Fitting a nanobody to a glyoxalase

The surface we are looking at is a stretch of beta strands and bordering loops on a glyoxalase from Alteromonadales, where aromatic and aliphatic side chains lie among polar and charged ones. Nobody has measured binding here: every structure and outcome is a computed prediction.

Here is the target: MSDKIGEMAWLDLTVDNATEVKDFYQRVIGWQVENVAMGDHNDYVMKSPDSGEAISGICHAKGVNASMPATWLPYFLVKDINDAVANVIELGGELLTEIKQVGKDKHVVIKDPAGAVCSLYQQG

Here is the starting nanobody: QLQLVESGGGLVQAGGSMRLSCAASGTLGRYFMGWHRQAPGKQRELVAKISNLGTRYDDSVKGRFTISRDNTKNTVYLQMNSLKVEDTAVYYCAAIILGLNAKEYWGQGTQVTVSS

This is the structural model for those sequences.
Amino acid sequence: MSDKIGEMAWLDLTVDNATEVKDFYQRVIGWQVENVAMGDHNDYVMKSPDSGEAISGICHAKGVNASMPATWLPYFLVKDINDAVANVIELGGELLTEIKQVGKDKHVVIKDPAGAVCSLYQQG
Amino acid sequence: QLQLVESGGGLVQAGGSMRLSCAASGTLGRYFMGWHRQAPGKQRELVAKISNLGTRYDDSVKGRFTISRDNTKNTVYLQMNSLKVEDTAVYYCAAIILGLNAKEYWGQGTQVTVSS
Repeated sequence: MSDKIGEMAWLDLTVDNATEVKDFYQRVIGWQVENVAMGDHNDYVMKSPDSGEAISGICHAKGVNASMPATWLPYFLVKDINDAVANVIELGGELLTEIKQVGKDKHVVIKDPAGAVCSLYQQG
Repeated sequence: QLQLVESGGGLVQAGGSMRLSCAASGTLGRYFMGWHRQAPGKQRELVAKISNLGTRYDDSVKGRFTISRDNTKNTVYLQMNSLKVEDTAVYYCAAIILGLNAKEYWGQGTQVTVSS
């Protein structure tokens, strides 16, 4: 199976008060919560009450991500992240992070010309 | 910390089959999971990847190996059929957890030895 370019691979939210926010969405949407131990705190995987599938992540804003806007980040798959970033800049968008590498994968957070934020993800 | 534990390796005759399992210590979500292998004297190489969006295989194993995932058991499998001596390696489970601080996790590895 080839890559699913353009599809949404994940959805997460990074906020200062993730413990309170996961309670908020548990009540508002009805998501189930699984704790993810991070050593000195928990982050959260939010799950469908019907299927048990993981739907989103809710994470504490720690370290370099503390200044990120408190907004849901979809992760969209791209074929070549360098080409994508060049297009972002050319078309009036901006990068909110540098390109980060994890294993052979790469990702970057961008803002479009309307101010909306998402993450671009290249599988290695 | 996410922990990945491989099992199912061992000795098998060429032409035979074997299934590897990788149990995760928590819900994997929409993680990119995979199997890699390292033969003696060679670099670690990707064998297969799986996510909620599909699967991908190295050309050397296409048609012989199948990766699958059981989200209710937080377990990823590698079914290996028509095994060849060249498949002899330590097989490692890996996961990339998506997020702003995406992180890669590795298991300890399990030996697969294919005898002629």

Numbering is sequential along each chain, with no antibody scheme. Each candidate is made from, and compared with, the best design so far, which we call the reference.

We begin with Phe32→Ser/Lys103→Ala, which is predicted to perform worse than the reference. In the binder's CDR1, Phe32 rests against target Ala9, Tyr121 and Gln123. Serine finds no lasting partner, and the nanobody shifts. Binder Lys103 only grazes the target, so the missing ring is the likelier cause.

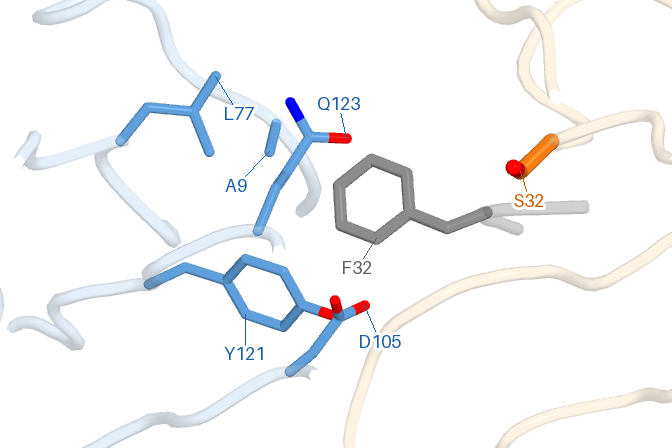
Phe32→Ser, with the old side chain gray, the new one orange, and target residues including Ala9, Tyr121 and Gln123 blue. In every panel, a dashed line is a polar contact in that particular model; some don't hold up in repeat predictions, and the text doesn't count them.

Taken as a pair, Thr27→Lys/Gly54→Met appears to disfavor binding in the model. Binder Thr27 hydrogen-bonds to target Glu34. In a shifted pose, the lysine lies along target Ser51 to Glu53 instead, and the methionine reaches target Gln123. CDR3 loses packing, which may outweigh these gains.

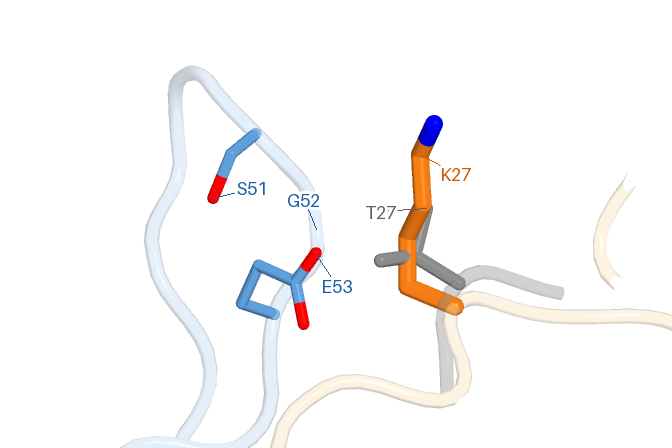
Thr27→Lys beside target Ser51, Gly52 and Glu53, with the old binder laid onto the new pose.

For Arg30→Tyr/Leu100→Tyr, the predicted consequence is essentially no difference, and the reference stays. Binder Tyr30 keeps target Trp10 and adds Val45 and Ala54. In CDR3, Tyr100 trades target Thr14 and Leu73 for neighbors including Thr97 and His107. Touching more surface need not help.

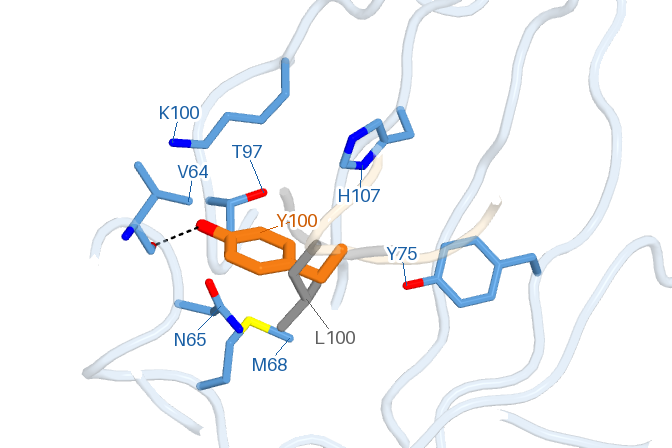
Leu100→Tyr among target Asn65, Met68, Tyr75 and His107.

Given Thr27→Tyr/Asn101→Thr, the binder is expected to bind worse. The old side chains hydrogen-bond to target Glu34 and Asn65. The new ones pack elsewhere in a displaced pose, tyrosine on target Gly52 and Glu53, threonine on Gly57 and Cys59. The lost bonds may help position the loops.

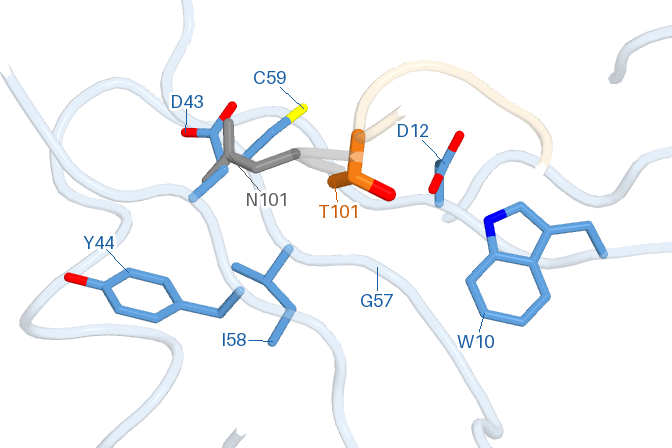
Asn101→Thr near target Gly57 and Cys59, with the old binder laid onto the new pose.

Predicted binding with Arg30→Tyr/Phe32→Tyr/Leu100→Tyr worsens. We have seen that the changes at 30 and 100 are neutral together, so this implicates Phe32→Tyr. The tyrosine hydrogen-bonds to target Asp105 but abandons Ala9, Tyr121 and Gln123, suggesting that satisfying its hydroxyl costs the ring its seat.

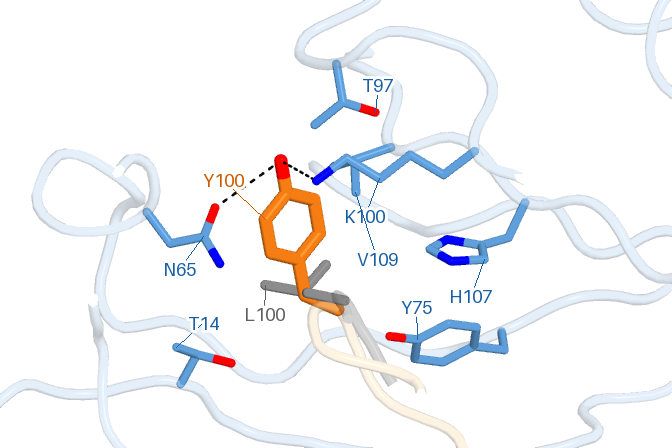
Leu100→Tyr with target Asn65, Thr97, Lys100 and Val109.

The modelled affinity of Thr27→Lys/Asn101→His/Ala102→Ile probably sinks below the reference. The bonds to target Glu34 and Asn65 disappear again, and isoleucine loses the alanine's contact with target Val102. The whole binder moves, so blame is hard to assign.

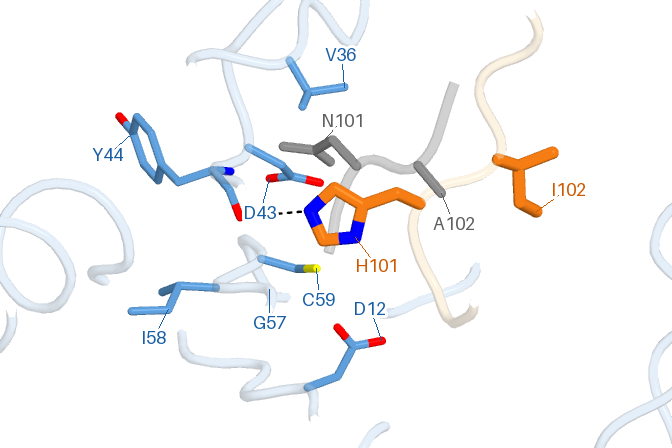
Asn101→His/Ala102→Ile near target Val36, Asp43 and Cys59, with the old binder laid onto the new pose.

Against the target, Phe32→Trp/Arg56→Tyr is predicted to perform far worse. No reliable pose emerges, so we can reason only from the old contacts. Tryptophan may overfill the phenylalanine's site, and tyrosine cannot reproduce the salt bridge from CDR2's Arg56 to target Asp3.

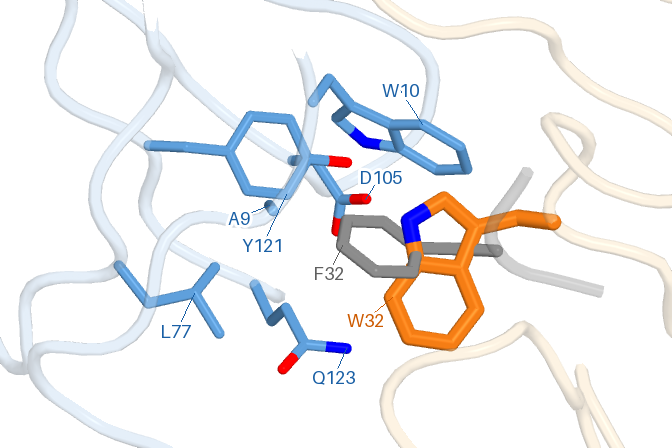
Phe32→Trp with target Ala9, Tyr121 and Gln123.

Taken together, Arg30→Ala/Leu53→Val appears to favor binding in the model, and this candidate becomes the reference. Alanine keeps target Trp10 and adds Val45, while valine keeps target Lys4, Ala9 and Leu77 but releases Glu7. Smaller side chains may let the binder settle, since its Ile97 now meets target Val36 and its framework Asn71 hydrogen-bonds to target Glu53.

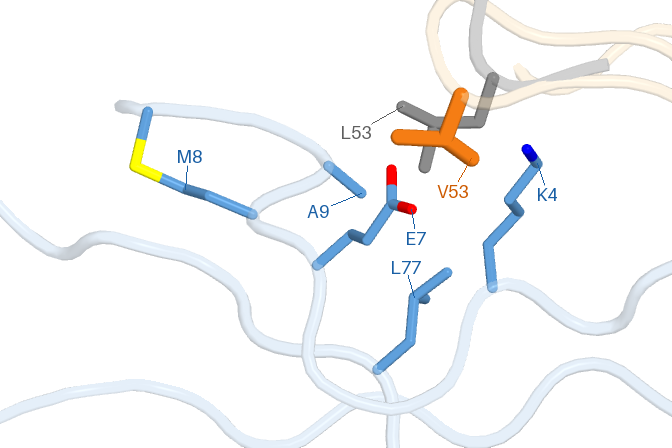
Leu53→Val beside target Lys4, Glu7, Ala9 and Leu77.

For Asn52→Met/Gly99→Leu, the computed consequence for binding is a loss. The methionine hardly engages. The leucine reaches target Val36, Gly57 and Cys59, but neighboring binder Leu100 comes off target Leu73, so the added bulk may disturb CDR3.

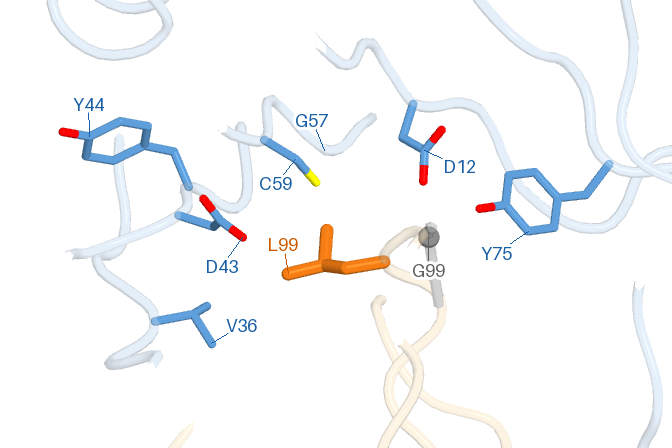
Gly99→Leu among target Val36, Gly57 and Cys59.

If the binder is given Ala30→Arg/Phe32→Asp, it is expected to bind far worse, and it cannot be placed with confidence. Arginine at 30 is compatible with the starting complex, so suspicion falls mainly on putting a charge where the ring covers target Ala9, Leu77 and Tyr121.

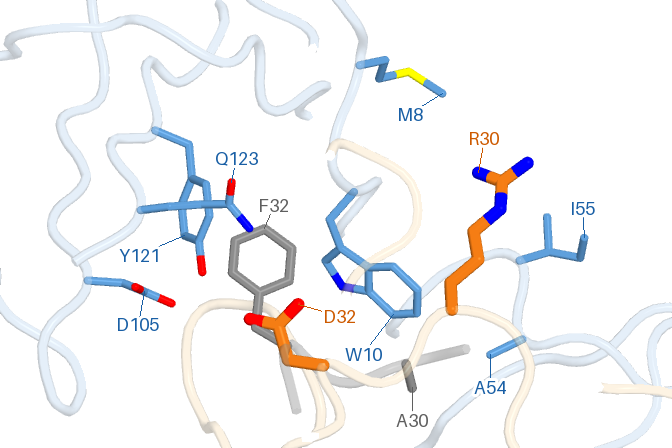
Ala30→Arg/Phe32→Asp with target Trp10, Asp105 and Tyr121.

Predicted binding with Arg56→Asn/Gly99→Ser/Leu100→Thr improves, and we carry all three forward. Asparagine replaces the salt bridge to target Asp3 with a hydrogen bond, and the serine's backbone bonds to target Tyr75. Threonine hydrogen-bonds to target Thr14 and Asn65, polar residues that the leucine side chain only leans on. That better match plausibly helps, though no change is isolated. Meanwhile, binder Lys49 gives up its salt bridge to target Asp105.

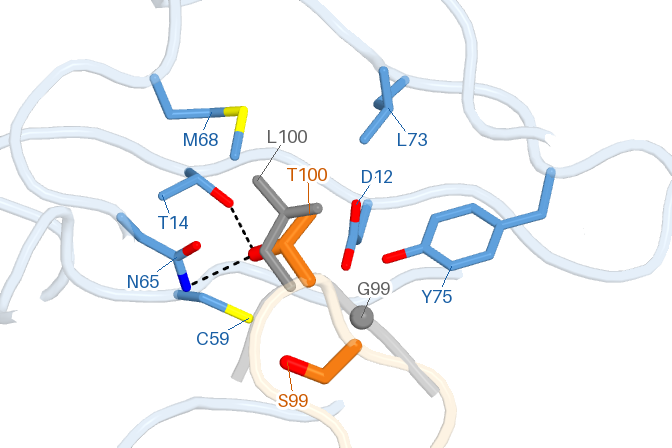
Gly99→Ser/Leu100→Thr beside target Thr14, Asn65, Met68 and Tyr75.

With Ala30→Val/Ala102→Tyr, predicted affinity probably falls far below the reference. The alanines sit against target Trp10 and Val45, and against target Val102, respectively. Crowding is conceivable, but position 30 accepts tyrosine in an earlier candidate, and without a dependable pose the cause stays open.

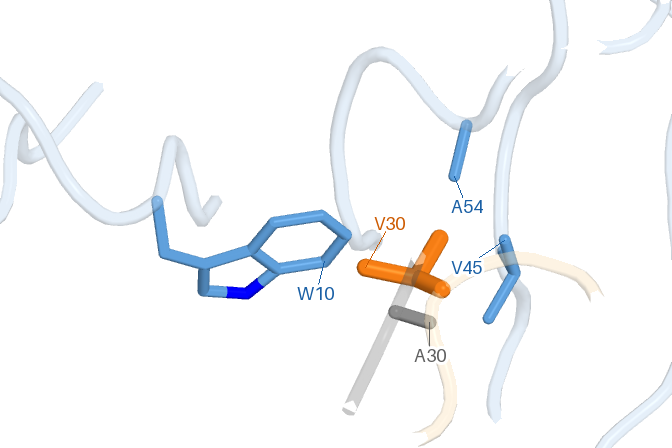
Ala30→Val with target Trp10, Val45 and Ala54.

The Gly29→Tyr/Tyr31→Ile candidate performs worse than the reference in the prediction. Both positions go from little or no contact to packing on target Trp10 and nearby residues. However, binder Ala30 loses target Trp10 and Val45, and binder Phe32 loses target Ala9. The newcomers seem to displace their own neighbors.

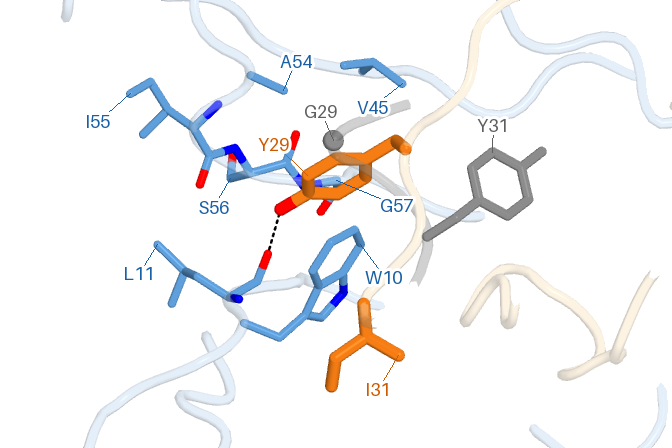
Gly29→Tyr/Tyr31→Ile near target Trp10, Val45 and Gly57, with the old binder laid onto the new pose.

As a pair, Gly29→Phe/Lys49→Ile appears to disfavor modelled binding strongly. In the reference, the glycine skims target Trp10 and Ala54, and the lysine touches target Met1. CDR1 may lack room for a ring here, but the new pose is too uncertain to tell.

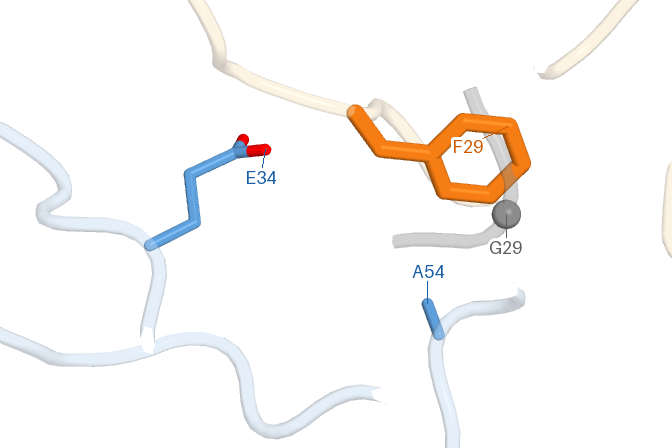
Gly29→Phe near target Glu34 and Ala54, with the variant laid onto the earlier design's pose.

For Thr100→Leu/Lys103→Ala, the predicted consequence is a large loss. Leucine keeps the backbone bond to target Tyr75 but has no hydroxyl for target Thr14 and Asn65, and alanine forfeits the lysine's packing on target Met38. Either could matter.

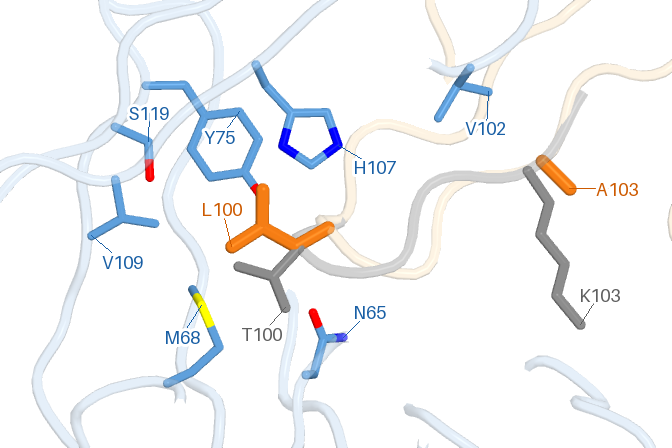
Thr100→Leu/Lys103→Ala with target Asn65, Met68, Tyr75 and Val102.

Given Ile97→Leu/Glu104→Leu, the binder is expected to bind better, and this becomes the reference. Binder Leu97 keeps target Val36 and extends to Met38, which binder Asn101 now touches too. Position 104 only brushes target Val102 and Gly103, before and after. Better hydrophobic packing is a reasonable reading, although removing the charge may contribute.

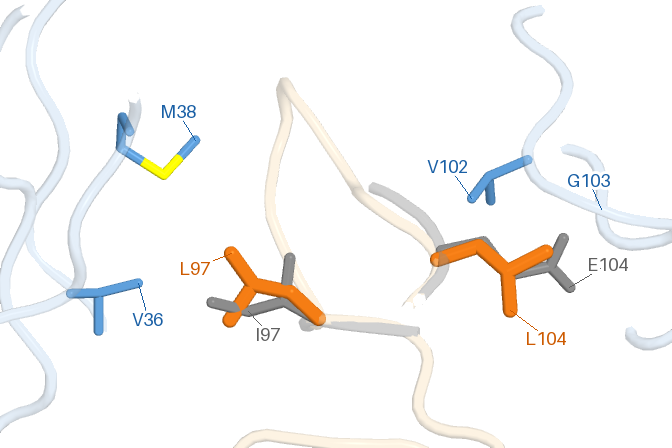
Ile97→Leu/Glu104→Leu beside target Val36, Met38, Val102 and Gly103.

Computed binding with Thr27→Asp/Thr100→Trp/Leu104→Phe worsens sharply. Aspartate puts a negative charge beside target Glu34, where threonine offers hydrogen bonds. Tryptophan spreads onto target Thr97, His107 and Val109 but drops the bond to Thr14, and phenylalanine settles on target Val102 and Gly103. The extra packing apparently cannot offset the repulsion and lost bonds.

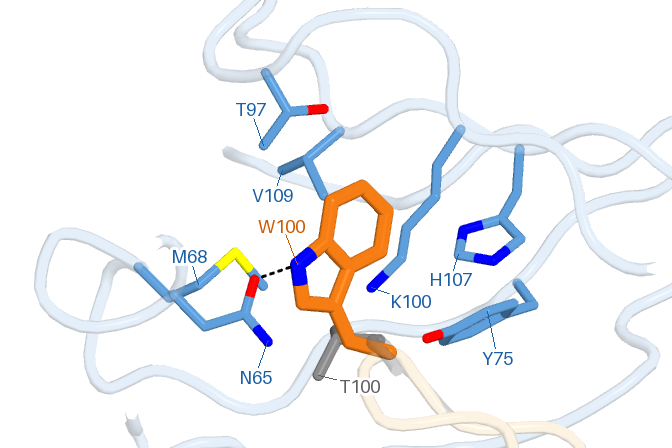
Thr100→Trp among target Asn65, Met68, His107 and Val109.

The modelled affinity of Tyr31→Trp/Leu98→His probably drops far below the reference, and no trustworthy pose is found. Binder Tyr31 scarcely meets the target, whereas binder Leu98 nestles against target Trp10 and Tyr121. A polar histidine may suit that aromatic patch poorly, but the new tryptophan could also interfere.

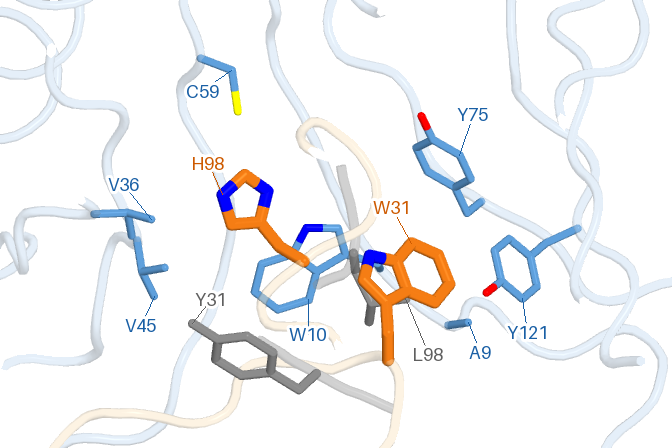
Tyr31→Trp/Leu98→His with target Trp10, Val36 and Tyr121.

The best design, then, carries Arg30→Ala/Leu53→Val/Arg56→Asn/Ile97→Leu/Gly99→Ser/Leu100→Thr/Glu104→Leu. It is predicted to bind far better than the start, with a confidently modelled interface.

Its sequence is: QLQLVESGGGLVQAGGSMRLSCAASGTLGAYFMGWHRQAPGKQRELVAKISNVGTNYDDSVKGRFTISRDNTKNTVYLQMNSLKVEDTAVYYCAAILLSTNAKLYWGQGTQVTVSS

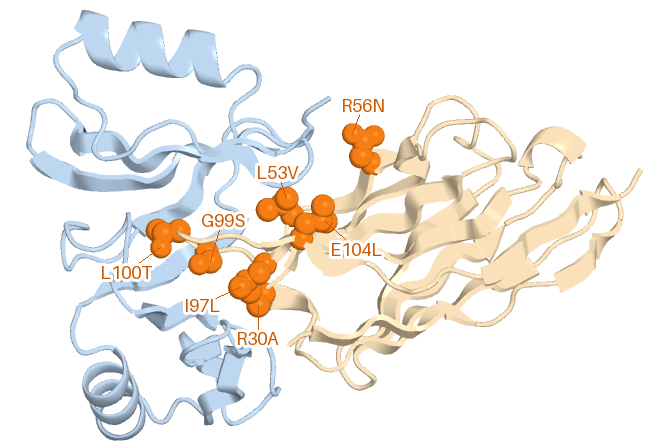
The whole final complex, with the target pale blue, the binder pale orange, and side chains that differ from the start as orange spheres.

So what does this target want? Since the changes come in groups, most single-position preferences are inferences. In CDR1, the predictions favor threonine at 27 to bond with target Glu34, alanine at 30 against target Trp10, and, most directly, phenylalanine at 32 on target Ala9 and Tyr121. In CDR2, they favor a compact valine at 53 and a polar asparagine at 56 along the target's N-terminal stretch.

In CDR3, they favor aliphatic side chains at 96 to 98, covering target Val102, Val36, Met38 and Trp10. Small hydroxyl residues follow at 99 and 100, their backbones bonded to target Tyr75 and the threonine reaching target Thr14 and Asn65, and alanine stays at 102. The predictions argue against charge or bulk at binder position 27, rings at 29, replacing Phe32, and enlarging Ala102. Throughout, they favor a close chemical match over added bulk that displaces existing contacts.